On the large ribosomal subunit protein uL24 from Actinomycetota, a stretch of strands and loops presents hydrophobic side chains, exposed backbone and a scattering of charges. A 79-residue minibinder covers this surface, mainly with its own strands and its C-terminal tail.

Target sequence: MAKMKLKKGDRVQVIAGKDKGVVGEIIAVDPANERVTVQGANIVRRHTRDSADASGAQVKGGIISVEAPLHVSNVQLLVKDGSKDVLTRIGAQRQKVSKRRADGSEYEGTRGVRIARKTGKEI

Starting binder: LAREIERYLRERVPLTEAEWDDVRDAVKRPRRLNDVLYFVVYVTRGGITYFLVVDYAYIDGRLVIYPHMYPLSEFEPVN

Co-folded model of the target and the binder:
Amino acid sequence: MAKMKLKKGDRVQVIAGKDKGVVGEIIAVDPANERVTVQGANIVRRHTRDSADASGAQVKGGIISVEAPLHVSNVQLLVKDGSKDVLTRIGAQRQKVSKRRADGSEYEGTRGVRIARKTGKEI
Amino acid sequence: LAREIERYLRERVPLTEAEWDDVRDAVKRPRRLNDVLYFVVYVTRGGITYFLVVDYAYIDGRLVIYPHMYPLSEFEPVN
Repeated sequence: MAKMKLKKGDRVQVIAGKDKGVVGEIIAVDPANERVTVQGANIVRRHTRDSADASGAQVKGGIISVEAPLHVSNVQLLVKDGSKDVLTRIGAQRQKVSKRRADGSEYEGTRGVRIARKTGKEI
Repeated sequence: LAREIERYLRERVPLTEAEWDDVRDAVKRPRRLNDVLYFVVYVTRGGITYFLVVDYAYIDGRLVIYPHMYPLSEFEPVN
């Protein structure tokens, strides 16, 4: 889907660009622009000046580092396959689950889940 | 702490509810710059990326909170 399959908390590896090889967690998603921010990747910096609040208290300046957005095509989901980390595309599946009625009886329902295509396992 | 920061910010910074969720997540993982803690929220307006940088510290026993909005263009890449 043109819609975002990646979510905050997903572990990804950067697969293209100057940060290729960096592994990190997604800390923000921007579905409208198909971009994500990955902890430790695409770092940018800004010098901040010393300042004061309305009460006159001094706030010391410094260098702020933040993760700039990456297009989703530059990253891929990283999952465990046994003891190894493997890169994978994301698929979707309906899973059968037992659900419980108010009277305590059970019935079969479904839920949608993200699947790691490389392993066939739920993400 | 997180509720106090959000309450302060809601009076001063117009964000969407999705962006408020980002604030609540980011405040849990602050970064440190000298004697000040800060967190960053990514905000997109008109296709332009901004960083809402929120600095905070206790000064004389009071929590002081400083939101700053910076466009991405004010930041320099790191090799």

Each trial edits the template, meaning the best binder so far, and is compared with it. All structures and outcomes here come from computational predictions of the interface, not from measurements.

## Trial 1: Y38R

Y38R, in the binder's second strand, is predicted to leave binding about the same. The tyrosine rests against the target's Ile64, whereas arginine only grazes that residue and neighboring Ile63. Elsewhere, the binder gains contact with target Val44 and loses it with Gly62 and Ala57. The ring appears dispensable here, but with nothing gained, the template keeps it.

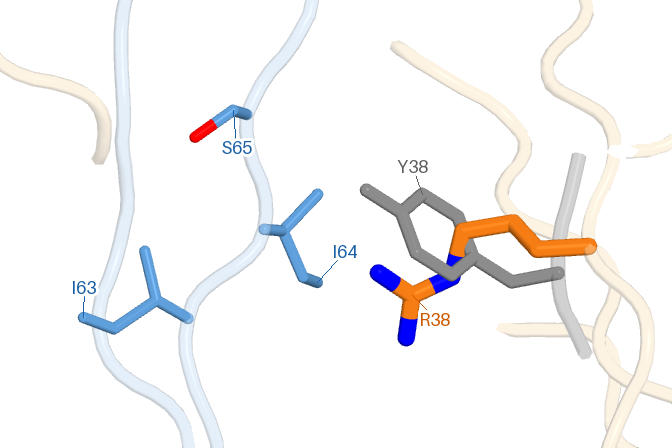
Y38R beside target Ile63, Ile64 and Ser65, with the old side chain in gray, the new one in orange and target residues in blue. Throughout, dashed lines are the polar contacts of just the one model drawn; a bond that most other predictions lack is treated as absent in the text.

## Trial 2: G46D

Expected affinity holds steady with the loop edit G46D. Neither glycine nor aspartate makes lasting contact with the target, yet the pose shifts: binder Tyr38, for example, leaves target Ile64 and hydrogen bonds to target Glu67. Local contacts do not explain the movement, and the edit is set aside.

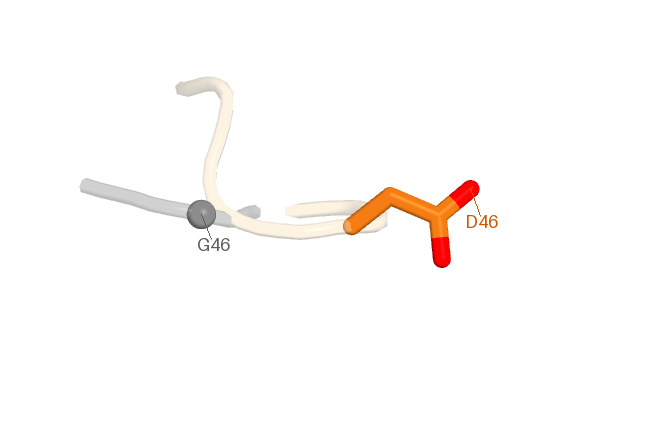
G46D, with the old binder laid onto the new pose and no target residue near enough to draw.

## Trial 3: Y70F

Y70F removes a hydroxyl from the fourth strand and makes no appreciable difference to predicted binding. Both rings lie against the target's Arg46, which suggests that this contact needs no hydroxyl. The template stays as it is.

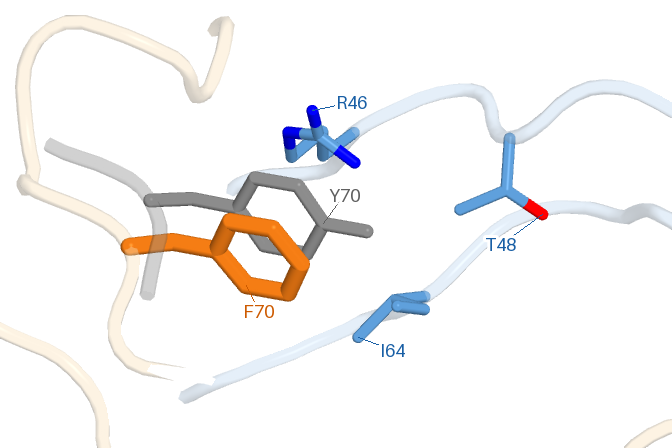
Y70F with target Arg46, Thr48 and Ile64.

## Trial 4: Y66W

Also in the fourth strand, Y66W is expected to leave affinity essentially unchanged. Like tyrosine, tryptophan hydrogen bonds to target Asp53 and leans on both Asp53 and Val59. It also reaches target Ala57, while binder Ile59 loses touch with that residue. One aromatic hydrogen bond donor seems to stand in for another, and tyrosine is retained.

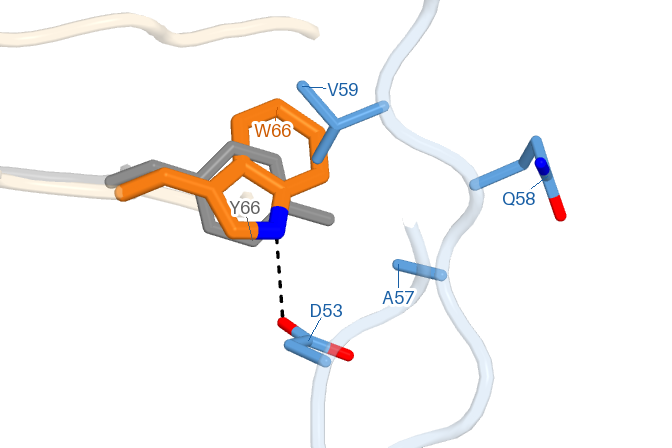
Y66W with target Asp53, Ala57, Gln58 and Val59.

## Trial 5: F51R

F51R, in the third strand, is predicted to weaken binding greatly. The phenylalanine covers the target's Val66, and with arginine in its place the binder has no reliable position on the target. A likely reason is the cost of putting a charge, which prefers water, against a hydrophobic side chain. The edit is dropped.

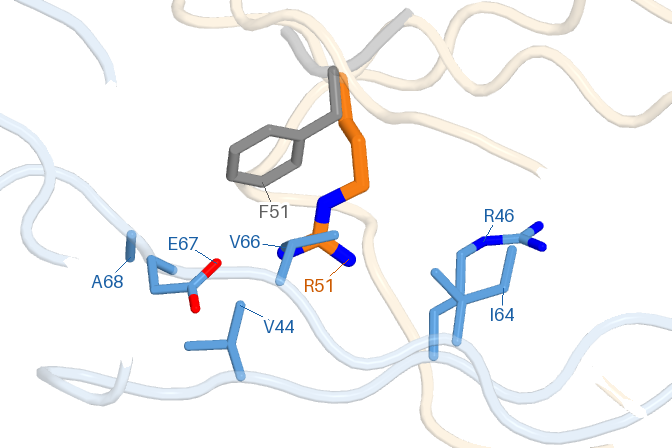
The F51R variant laid onto the earlier pose, with target Val44, Arg46, Ile64, Val66, Glu67 and Ala68.

## Trial 6: E76L

In the binder's tail, E76L is expected to reduce affinity. The glutamate's backbone hydrogen bonds to the backbone of target Arg45, while the leucine variant's placement is uncertain. Leucine has the same backbone groups, so that contact alone does not explain the loss. A negative charge may simply suit the neighborhood of the target's Arg45 and Arg46. Glutamate stays.

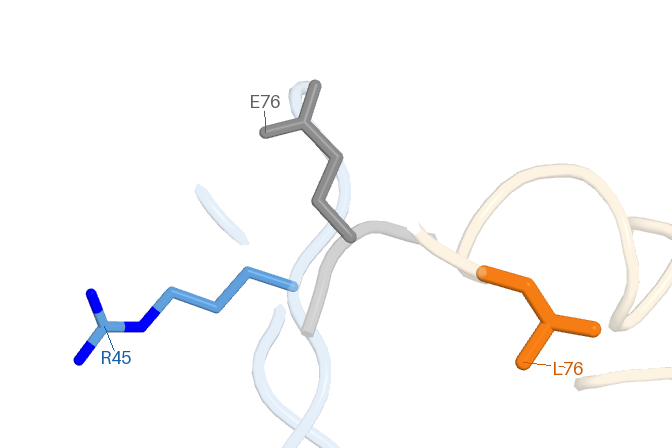
The E76L variant overlaid on the earlier pose, next to target Arg45.

## Trial 7: Y42P

Y42P, in the second strand, is predicted to strengthen binding greatly. Tyrosine touches the target's Ala28 and Thr37 and hydrogen bonds to the backbone of its Glu67. Proline keeps only the Ala28 contact, but binder Phe51 now meets target Glu67, and binder Asp21 forms a salt bridge with target Lys8.

Proline often disrupts strands. Here its compact ring or restricted backbone may let the surrounding residues settle more comfortably. Y42P joins the template.

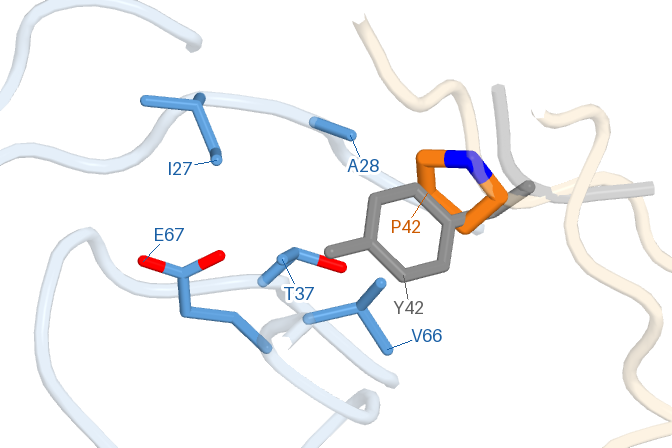
Y42P with target Ile27, Ala28, Thr37, Val66 and Glu67.

## Trial 8: N34G

Predicted binding hardly moves with N34G, in the loop before the second strand. Asparagine sits against the target's Lys60, and glycine has no persistent partner. That contact apparently contributes little, and the edit is not carried forward.

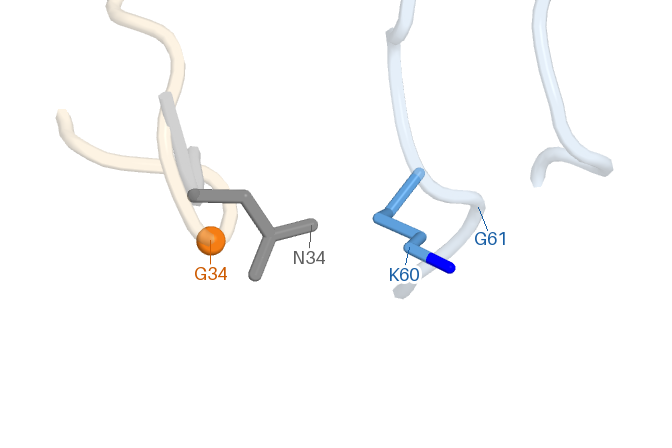
N34G near target Lys60 and Gly61.

## Trial 9: R31D

Reversing a charge in the first strand with R31D is expected to reduce affinity. Arginine forms a salt bridge with target Glu67 and a hydrogen bond to the backbone of target Ser65. Aspartate holds neither, probably because it is short, lacks a side-chain donor and carries the same charge as glutamate. The template keeps arginine.

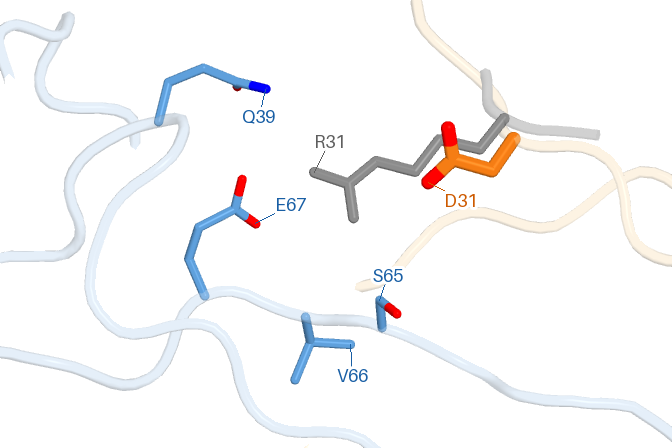
R31D with target Gln39, Ser65, Val66 and Glu67.

## Trial 10: F75V

The tail edit F75V is predicted to weaken binding sharply. Phenylalanine nestles among the target's Val44, Arg45, Arg46, Ile64 and Val66, bridging separate strands. The valine variant cannot be placed with confidence. Although hydrophobic, valine is presumably too small to span this patch, so the ring remains.

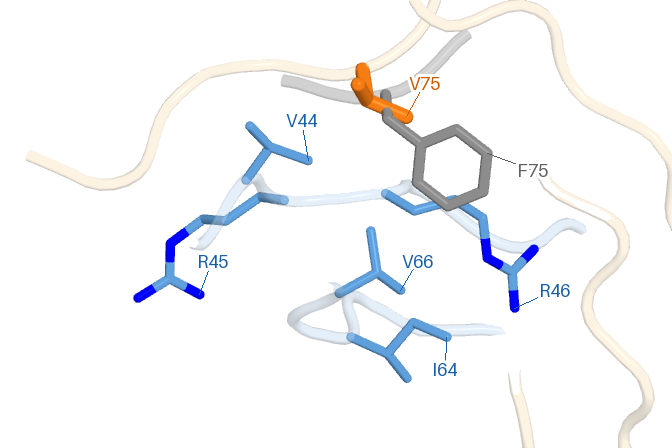
The F75V variant laid onto the earlier pose, among target Val44, Arg45, Arg46, Ile64 and Val66.

## Trial 11: R31M

R31M puts a long, neutral side chain in the first strand and is expected to reduce affinity. Methionine merely brushes target Ser65, giving up arginine's hydrogen bond there and its salt bridge to target Glu67. The binder's Tyr70 and Phe75 also slip off target Ile64. Together with R31D, this suggests that the position needs positive charge or hydrogen bond donors as well as reach. Arginine stays again.

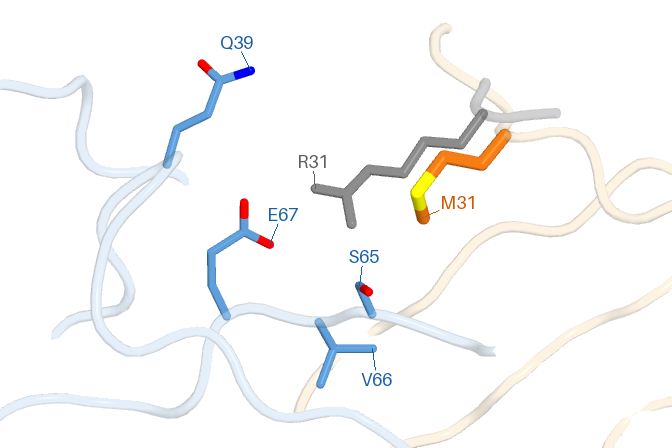
R31M with target Gln39, Ser65, Val66 and Glu67.

## Trial 12: F51W

Enlarging a third-strand ring with F51W is predicted to weaken binding severely. In the current template, phenylalanine fits against target Val66, Glu67 and Ala68. With tryptophan, no dependable pose emerges, and the edit is discarded. Both arginine and tryptophan extend farther than phenylalanine, so limited room could account for both results.

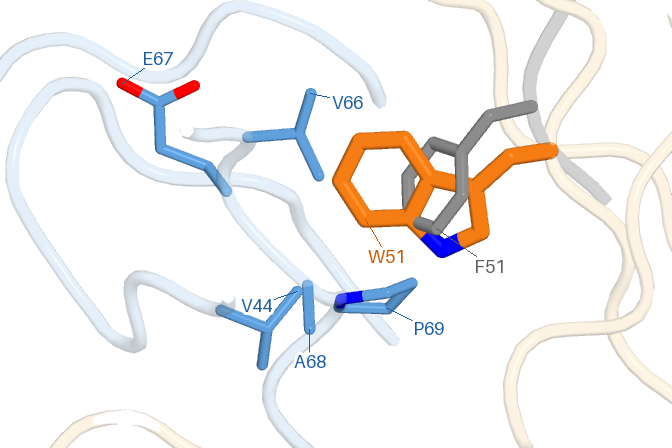
The F51W variant overlaid on the earlier pose, with target Val44, Val66, Glu67, Ala68 and Pro69.

## Trial 13: Y66V

Y66V, in the fourth strand, is expected to enhance affinity. In this template, binder Tyr66 no longer holds the steady contacts it had at the start. Valine settles against target Asp53 and Val59, which also gain contacts with binder Val64 and Val36, respectively. Binder Arg62 adds a hydrogen bond to target Ser55.

Tryptophan made no difference on the earlier template, so a small, strand-favoring side chain may bring these surfaces together better than either ring. The template takes on Y66V.

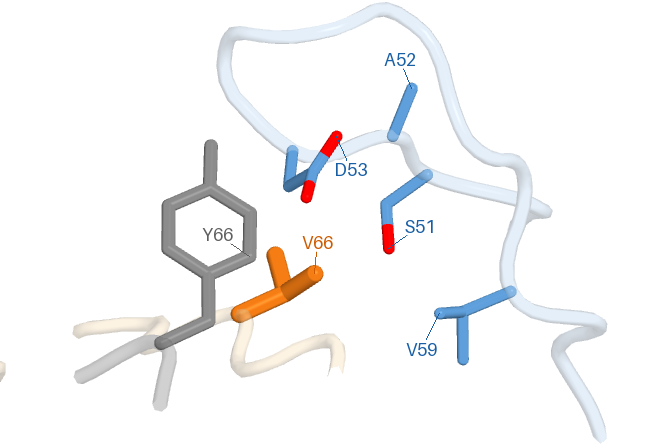
Y66V with target Ser51, Ala52, Asp53 and Val59.

## Trial 14: T49I

With T49I in the third strand, predicted affinity is much as before. Isoleucine preserves threonine's contact with target Pro69 and also reaches target Arg35. The added contact brings no evident benefit, and threonine remains.

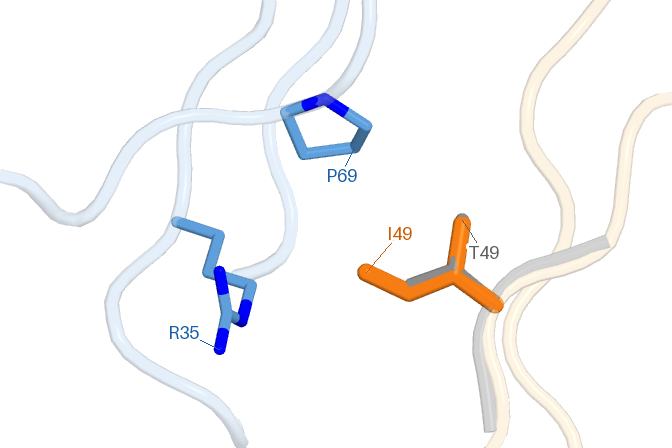
T49I with target Arg35 and Pro69.

## Trial 15: V53M

Farther along the third strand, V53M is predicted to weaken binding. Both side chains touch target Ile64, but the surroundings change. Binder Tyr38 loses a hydrogen bond to the backbone of target Ser65, and binder Val66 parts from target Val59. New contacts with the target's Gly61 and Val44 apparently do not compensate. The longer methionine may crowd its neighbors, and it is not kept.

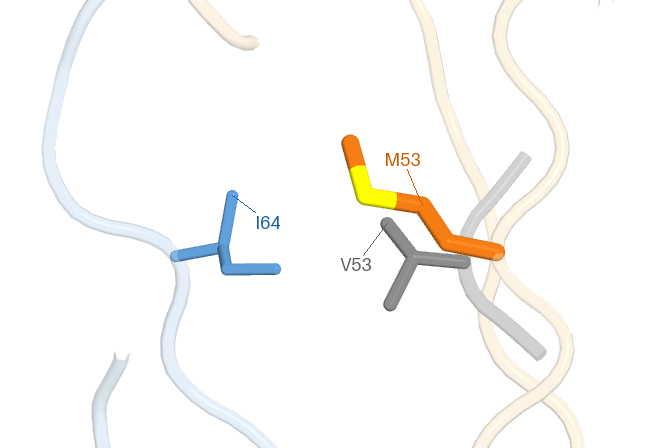
V53M beside target Ile64.

## Trial 16: V40A

Trimming a second-strand side chain with V40A is expected to enhance affinity. Valine and alanine both rest on the target's Val66, so the contacts do not explain the gain. Perhaps a lone methyl group fits more easily where the binder's Phe51 and Phe75 converge on the same residue. V40A is carried forward.

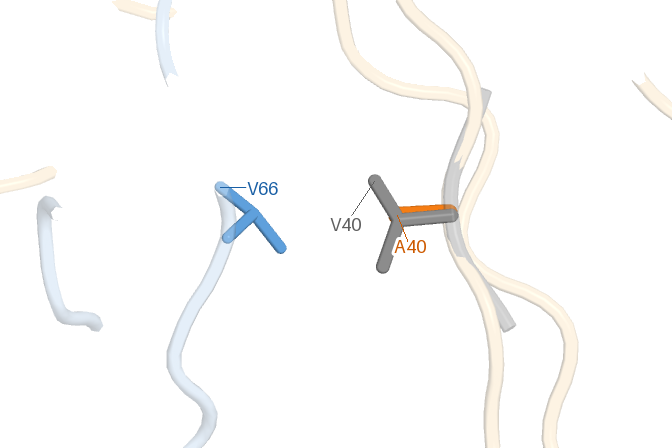
V40A beside target Val66.

## What this target wants

The best design combines Y42P+Y66V+V40A and is predicted to bind far more strongly than the starting binder.

Final binder: LAREIERYLRERVPLTEAEWDDVRDAVKRPRRLNDVLYFAVPVTRGGITYFLVVDYAYIDGRLVIVPHMYPLSEFEPVN

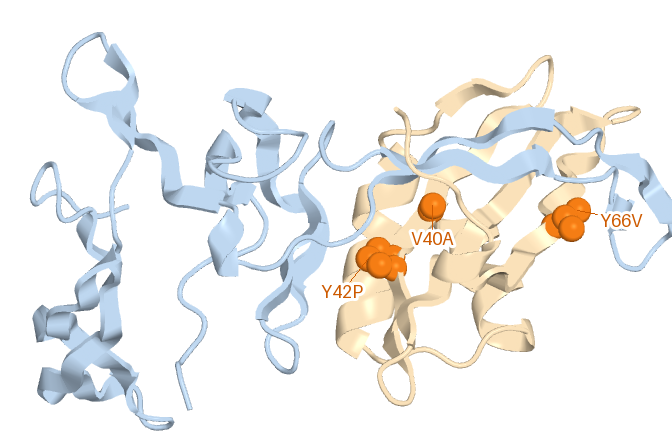
The whole final complex, with the target in pale blue, the binder in pale orange and the side chains changed by Y42P+Y66V+V40A as orange spheres.

The predictions favor a closely fitted hydrophobic center over the target's Val44, Ile64 and Val66, with phenylalanine at binder positions 51 and 75. Around those rings they favor compact binder residues: Ala40 on target Val66, Pro42 on target Ala28, Val53 on target Ile64, and Val66 against target Asp53 and Val59.

Polar contacts frame this center. Binder position 31 does best as arginine, facing the target's Glu67 and Ser65 backbone. The tail pairs with the backbone of target Ile43 and Arg45, and there glutamate is preferred to leucine at binder position 76.

The binder tolerates the edits tried at positions 34, 38, 46, 49 and 70. What the predictions advise against is extra length or bulk at 51 and 53, a small side chain at 75, and loss of the charges at 31 and 76.